# A nanobody against a Roseobacteraceae Hpt domain-containing protein

The starting design is a nanobody that sits against a largely helical face of an Hpt domain-containing protein from Roseobacteraceae.

Target: MSDDASQISFLDPHVTDRYRHLAGFLSIEAAALHELLVACECYEAGQAVVRLIERVTCDIRDLPAMRADLDLVLRNLAEVGAGALDRAWTNGSAPADLDAAVRFYGARLGDLSARL

Starting nanobody: QVQLVESGGGLVQAGDSLRLSCAASGRTSSLYGMAWFRQAPGKEREFVAAIGLFLGFTYYADSVRGRFTISKDNAKNTVNLRMNSLKSEDTAIYYCAAITHFANINSKHQYDYDYWGQGTQVTVSS

The two are predicted to dock like this:
């Protein structure tokens, strides 16, 4: 438990459950999500992923900071999905179906972070 | 605790192709990305290509784009560099490198890489 504001939020069993699922998702997918964001030149969102996995690994439940980082990641994924991506891999080649990866991470992360 | 071993270097003529391999051993589950750098005599070590080990995004220096292809074989813990249309300017020692912190994945900056091989010589004669 990090502080009183975070403690109050974790009195709600739905918040605790969503945090656990989010932490589980990040423990498996953070490196791939980071690779995607770097490939899209979304470097600040990539750093937000680094902060997110660090917090869940150390069980630092600073929900306001986590919400800010999640919003940054989700906003960047939405902008990429809206066709803002035009030079994300100018120095290389993207794996097949980049759009599917953006949609997958956007939808899963958005759902897992809702009402957190 | 990771060891990287390059192979496939040699002497070739301009226009030829060559395939370099980098085998990783040890605690390879800690690796997030791998790259090739090269160093010609009297020059600084320069980035050639990188690949992310999760999604497989690739990155190339401008000087090799379109001629070189980096790829990975996760089953063998190897990364390969297929070099086509070789030029005398490609003559260098080629080094395999790996990153253990995903925040530095696909970096073109040599000091972000945690492990290095001993290098393999590629010489392109005209």
């Amino acid at each position: 438990m990090s502080d009183d504001a975070s403690q109050i939020s974790f009195l709600d069993p739905h918040v605790t459950d969503r945090y656990r699922h989010l932490a589980g998702f990040l423990s498996i997918e953070a490196a791939a999500l980071h690779e995607l964001l770097v490939a899209c030149e979304c470097y600040e969102a990539g750093q937000a992923v680094v902060r997110l996995i660090e917090r869940v690994t150390c069980d630092i439940r600073d929900l306001p900071a986590m919400r800010a980082d999640l919003d940054l990641v989700l906003r960047n994924l939405a902008e990429v999905g809206a066709g803002a991506l035009d030079r994300a891999w100018t120095n290389g080649s993207a794996p097949a179906d980049l759009d599917a990866a953006v949609r997958f991470y956007g939808a899963r992360l958005g759902d897992l972070s809702a009402r957190l | 605790q990771v060891q990287l071993v390059e192979s496939g270097g040699g002497l070739v003529q301009a226009g030829d192709s060559l395939r370099l391999s980098c085998a990783a051993s040890g605690r390879t589950s800690s690796l997030y990305g791998m790259a090739w750098f090269r160093q010609a005599p009297g020059k600084e070590r320069e980035f050639v290509a990188a690949i992310g080990l999760f999604l497989g995004f690739t990155y190339y220096a401008d000087s090799v784009r379109g001629r070189f292809t980096i790829s990975k074989d996760n089953a063998k813990n190897t990364v390969n560099l297929r070099m086509n249309s070789l030029k005398s300017e490609d003559t260098a020692i080629y080094y395999c490198a790996a990153i253990t912190h995903f925040a530095n994945i696909n970096s073109k900056h040599q000091y972000d890489y945690d492990y290095w091989g001993q290098g393999t010589q590629v010489t392109v004669s005209s």

Numbering runs sequentially along each chain, not by an antibody scheme. All structures here are predicted, and every binding outcome is computed from them rather than measured.

The backbone of CDR2, from Phe54 to Phe57, hydrogen-bonds to the target's Glu35. The binder's Thr58, Tyr60 and Arg65 meet a target loop spanning Thr90 to Ser93, while Phe102 of CDR3 rests on the target's Ala30, Ala31, His34, Val50 and Ile53. Each round tests substitutions in the parent sequence, the best design so far.

## Round 1: G52S

G52S, placed in the parent sequence, shifts predicted binding sharply for the worse. Gly52 of CDR2 only grazes the target's Glu35, and the serine variant yields no reliable bound model. A side chain may be awkward in this particular loop sequence, but the contacts cannot establish why. Glycine stays.

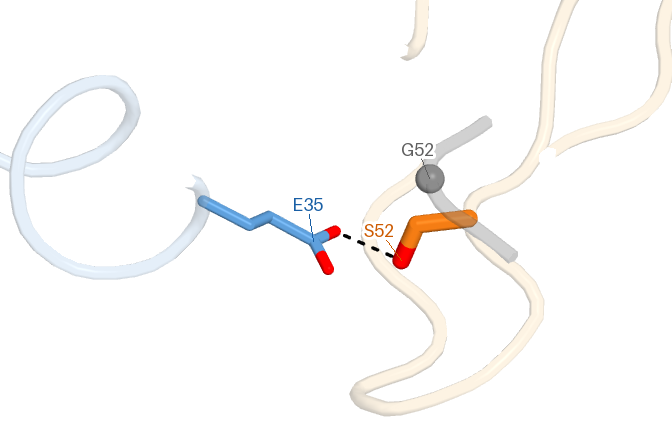
G52S beside the target's Glu35, with the old side chain gray, the new one orange and target residues blue. Each close-up shows one of several predicted models, with close polar atoms joined by dashes; some don't hold up in repeat predictions, and the text doesn't count them.

## Round 2: F54L

In a word, the prediction for F54L is neutral. Leucine in this CDR2 position covers the target's Ala31 and Ala32 and keeps the backbone bond to Glu35, so these small alanines apparently need no aromatic partner. Phe54 stays.

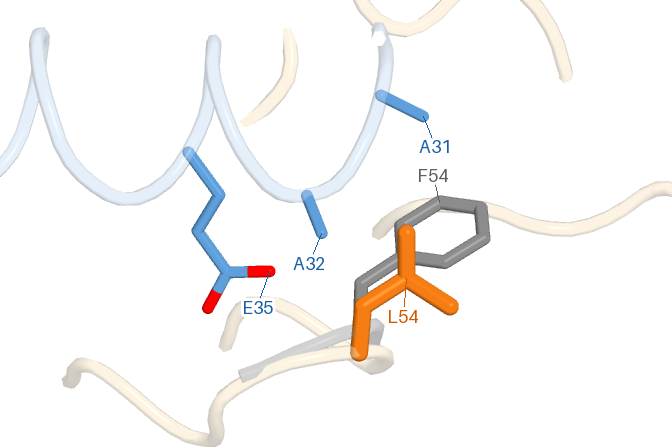
F54L with the target's Ala31, Ala32 and Glu35.

## Round 3: L55Y

The expected effect of L55Y is that binding gets neither stronger nor weaker. Tyrosine keeps this CDR2 residue's contacts with the target's Ala32, Glu35 and Leu36, reaches Ala101 and hydrogen-bonds to the target's Tyr105. The added reach brings no clear benefit, and Leu55 remains.

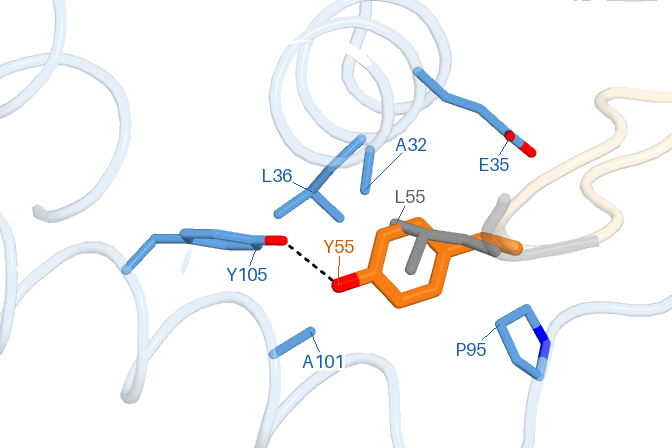
L55Y with the target's Ala32, Glu35, Leu36, Ala101 and Tyr105.

## Round 4: F57M

Binding-wise, the F57M variant is predicted to be improved. Methionine in CDR2 gives up the target's Leu36 and Ala94 but retains Glu35, Ala39, Pro95 and Leu98. Elsewhere, the binder's Tyr32 gains hydrogen bonds to His34 and Glu35, and its Asn106 to Tyr43, while Phe102 loses its bond to His34. The benefit may come from this resettling. F57M is carried forward.

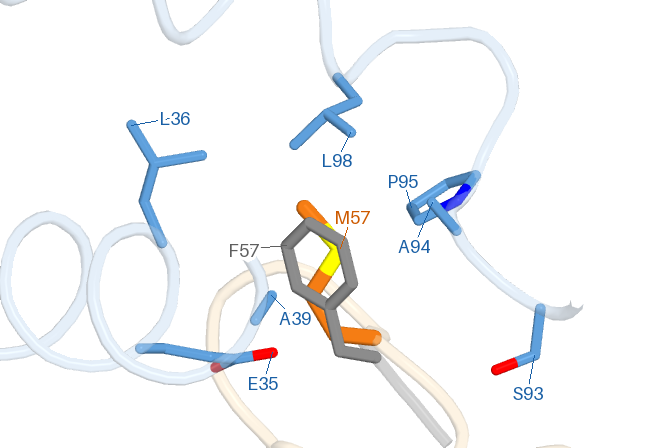
F57M with the target's Glu35, Leu36, Ala39, Pro95 and Leu98.

## Round 5: M57F/F102M/A103G/I105W

In this binder, M57F/F102M/A103G/I105W boosts predicted binding. Phe57 recovers the target's Leu36 and Ala94. In CDR3, Met102 keeps phenylalanine's packing and restores the backbone bond to His34, while Gly103, like alanine, makes little contact. Where isoleucine only brushed the target, Trp105 lies across Glu35, Val38 and Ala39 and hydrogen-bonds to the Glu35 backbone, a good match for a broad ring with an NH donor.

The binder's Leu53, Thr58 and Tyr60 also gain backbone bonds, though Asn106 loses its bond. No single substitution can be credited, and all four enter the parent sequence.

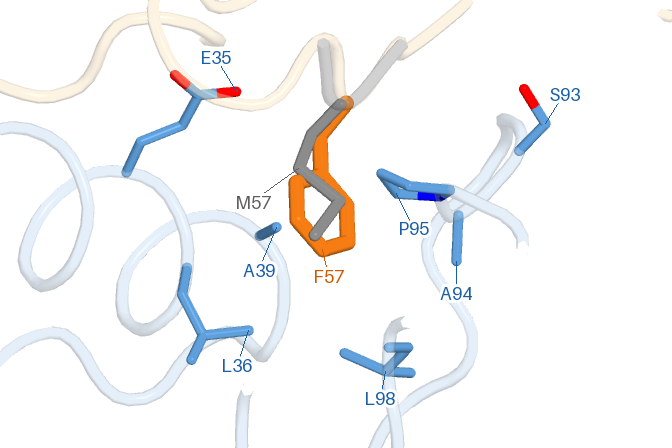
M57F with the target's Glu35, Leu36, Ala39, Ala94 and Leu98.

## Round 6: L53H/F57R

With L53H/F57R, modelled binding goes down. His53 keeps leucine's backbone bond to the target's Glu35. Arg57 touches Ser93 but leaves Leu36, Ala94 and Pro95, and the binder's Thr58 and Tyr60 lose bonds to the target loop. A charge may suit this largely nonpolar patch poorly, although either substitution could be responsible. Both are dropped.

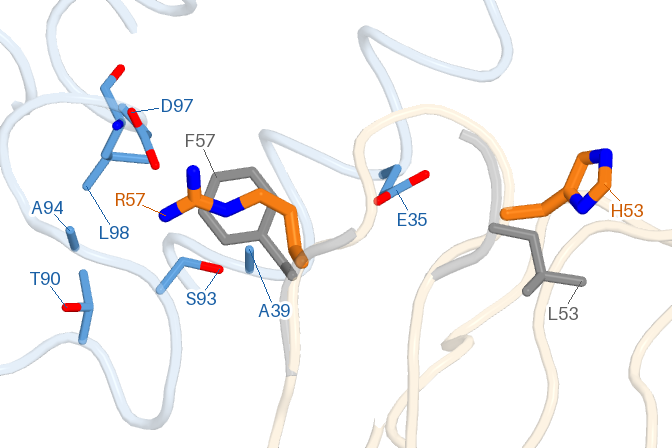
L53H/F57R with the target's Glu35, Ala39, Ser93 and Leu98.

## Round 7: F54Y/F57Y/T58S/Y59L

F54Y/F57Y/T58S/Y59L leaves predicted binding about where it was. Tyr54 preserves phenylalanine's contacts, Tyr57 trades the target's Ala94 and Pro95 for Ser93, and Leu59 still rests on Asn91. Ser58 loses threonine's hydrogen bonds to Ser93, suggesting that they are dispensable or compensated here. The parent sequence stands.

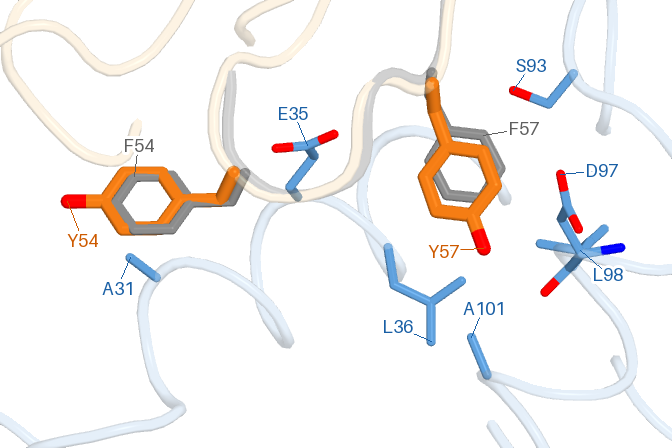
F54Y/F57Y with the target's Ala31, Glu35, Leu36, Ser93 and Leu98.

## Round 8: G103F

The computed verdict on G103F is neutral. Even a large ring at this CDR3 position only skims the target's His34, as glycine did. The binder's Asn104 gains contact with Val38, while Met102 loses its bond to His34. Gly103 stays.

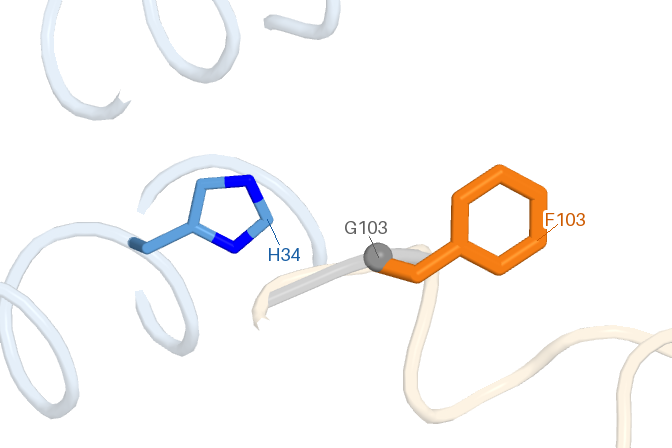
G103F beside the target's His34.

## Round 9: F57S

F57S is expected to make binding neither stronger nor weaker. Serine gives up the ring's nonpolar contacts but adds a side-chain hydrogen bond to the target's Glu35, which may compensate. Thr58 and Tyr60 of the binder lose the same bonds as in round 6, so that loss alone is unlikely to explain the earlier decline. Phe57 stays.

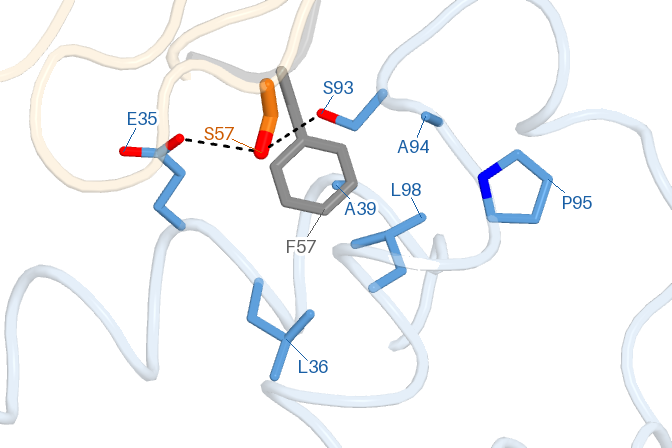
F57S with the target's Glu35, Leu36, Ala39 and Leu98.

## Round 10: G52S/L53M/F54S/F57Y

In predicted binding, the G52S/L53M/F54S/F57Y variant is essentially unchanged. Ser52 hydrogen-bonds to the target's Glu35, while positions 53, 54, 56 and 57 lose their backbone bonds to it. Ser54 leaves Ala31 and Ala32, Tyr57 still covers Leu36 and Ala39, and the binder's Tyr59 gains a bond to Glu41.

Serine at 52, so costly in round 1, is thus tolerated among different neighbors, perhaps because the loop engages Glu35 differently. None of these substitutions is kept.

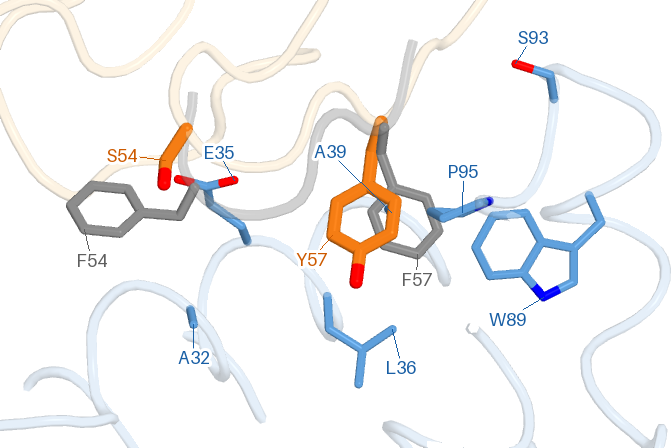
F54S/F57Y with the target's Ala32, Glu35, Leu36 and Ala39.

## Round 11: F57V/W105Y

F57V/W105Y greatly reduces predicted binding. Val57 packs against only the target's Ala39. The binder's new Tyr105 loses tryptophan's contact with Ala39 and its bond to the Glu35 backbone, and Leu53 and Thr58 lose bonds too. Since serine is tolerated at 57, suspicion falls on removing tryptophan, though branched valine could also strain CDR2. The pair is discarded.

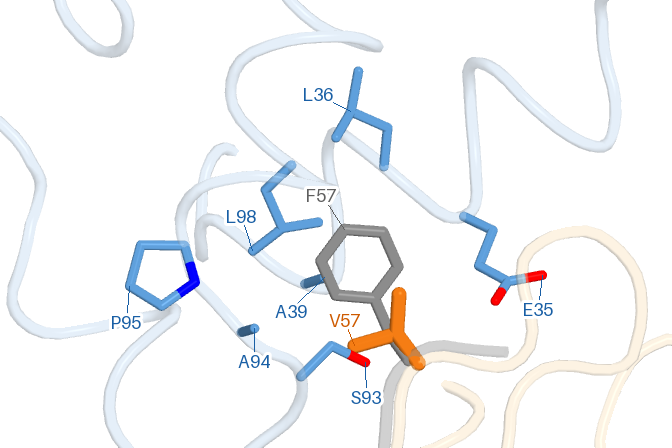
F57V with the target's Glu35, Leu36, Ala39 and Leu98.

## Round 12: G52K/F54I

With G52K/F54I, computed binding falls steeply. Ile54 reproduces phenylalanine's contacts. Lys52 presses against the target's Glu35 without forming a salt bridge, and the binder's Tyr32 loses its bonds to His34 and Glu35. Crowding by the long lysine is plausible, but is not tested alone. Neither is kept.

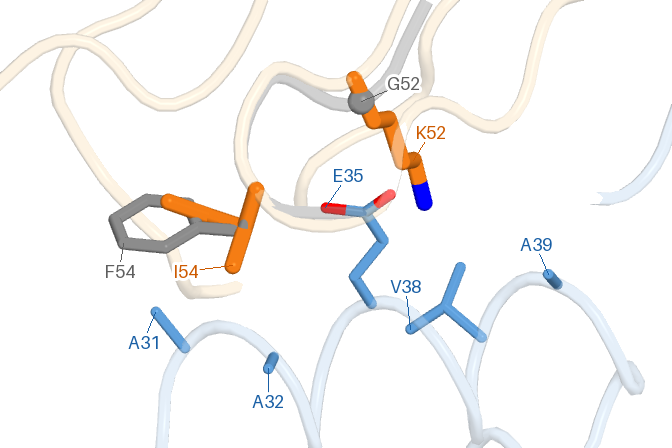
G52K/F54I with the target's Ala31, Ala32 and Glu35.

## Round 13: L55K/N106K

L55K/N106K shifts predicted binding favorably. Lys55 loses the target's Leu36 but keeps Ala32 and Glu35. In CDR3, where asparagine hardly reached the target, Lys106 lies along Val38, hydrogen-bonds to the Ala39 backbone and forms a salt bridge with Glu41. The binder's Phe57 and Met102 shed some packing, while Thr58 gains a bond to Ser93. The new charge pair is an attractive explanation, although the lysines are only tested together. Both are carried forward.

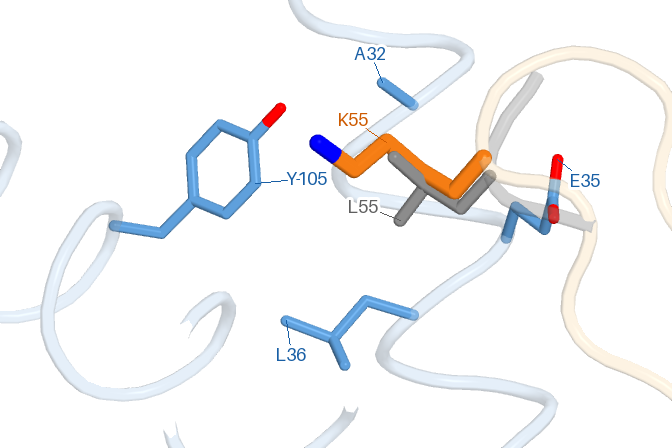
L55K with the target's Ala32, Glu35, Leu36 and Tyr105.

## Round 14: M102Y

The prediction for M102Y, in brief, is much worse. Met102 rests on the target's Ala31, His34 and Val50, whereas tyrosine gives no trustworthy bound model. Phenylalanine fitted here in earlier designs, so the added hydroxyl or the altered surroundings are likelier causes than the ring itself. Methionine stays.

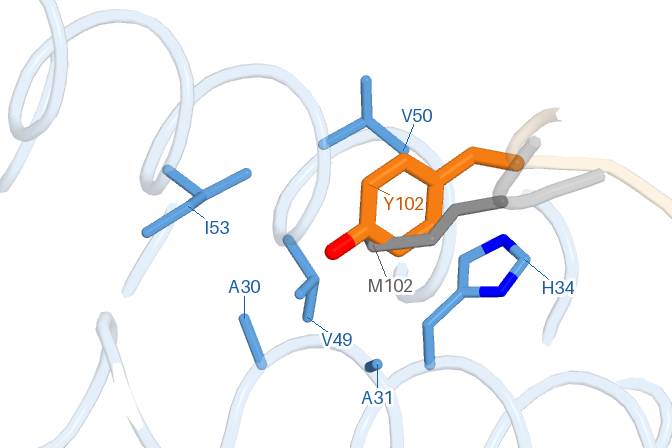
M102Y with the target's Ala31, His34, Val50 and Ile53.

## Round 15: F54L/Y59F

F54L/Y59F is expected to leave binding about as strong as before. Leu54 again matches phenylalanine's contacts, and Phe59 rests on the target's Asn91 without needing a hydroxyl. The binder's Tyr32 gains a bond to Ala31, while Met102 loses its bond to His34 and Phe57 leaves Ser93. The parent sequence stands.

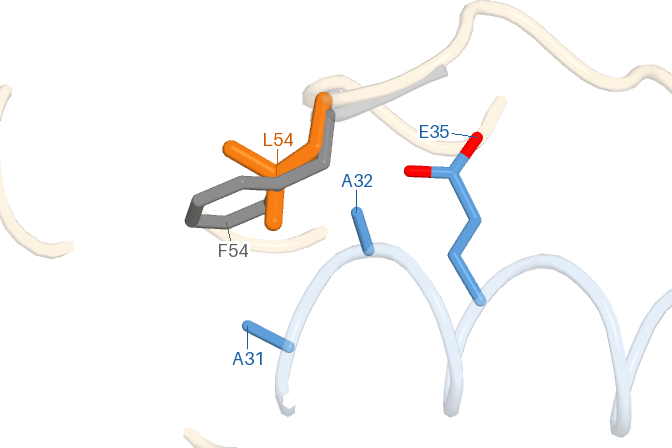
F54L with the target's Ala31, Ala32 and Glu35.

## What the target wants

The best design comes from round 13 and carries L55K/F102M/A103G/I105W/N106K. Its interface is confidently modelled, and its predicted binding is far better than the start's.

Final nanobody: QVQLVESGGGLVQAGDSLRLSCAASGRTSSLYGMAWFRQAPGKEREFVAAIGLFKGFTYYADSVRGRFTISKDNAKNTVNLRMNSLKSEDTAIYYCAAITHMGNWKSKHQYDYDYWGQGTQVTVSS

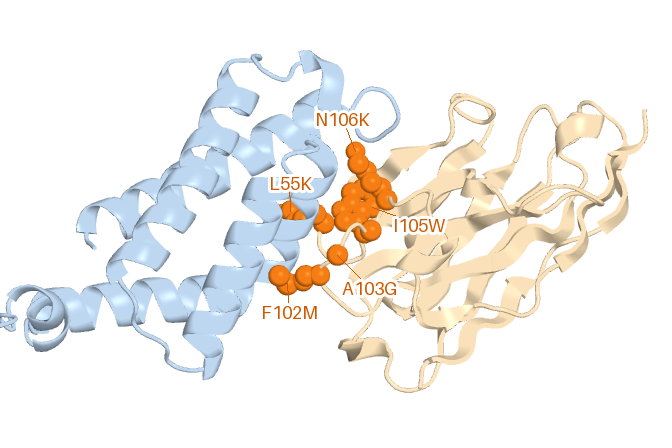
The final complex, with the target pale blue, the binder pale orange and side chains that differ from the start as orange spheres.

The predictions favor a binder built around the target's Glu35, held by the CDR2 backbone from 53 to 57 and flanked by the binder's Tyr32. In CDR3 they favor a nonpolar residue at 102, such as methionine, against His34 and Val50; tryptophan at 105 over Val38 and Ala39; and lysine at 106 facing Glu41. These choices all arrive in combinations, so their separate worth is uncertain.

The binder's Thr58, Tyr60, Asp62 and Arg65 offer polar partners to the target's Asn91 and Ser93, though some of these bonds appear expendable. Positions 54, 55, 59 and 103 accept varied side chains. Position 57 accommodates phenylalanine, methionine, tyrosine or serine, depending on context, and glycine is the safest choice at 52.

The predictions disfavor M102Y, G52S alone in the starting design, and the pairs L53H/F57R, F57V/W105Y and G52K/F54I.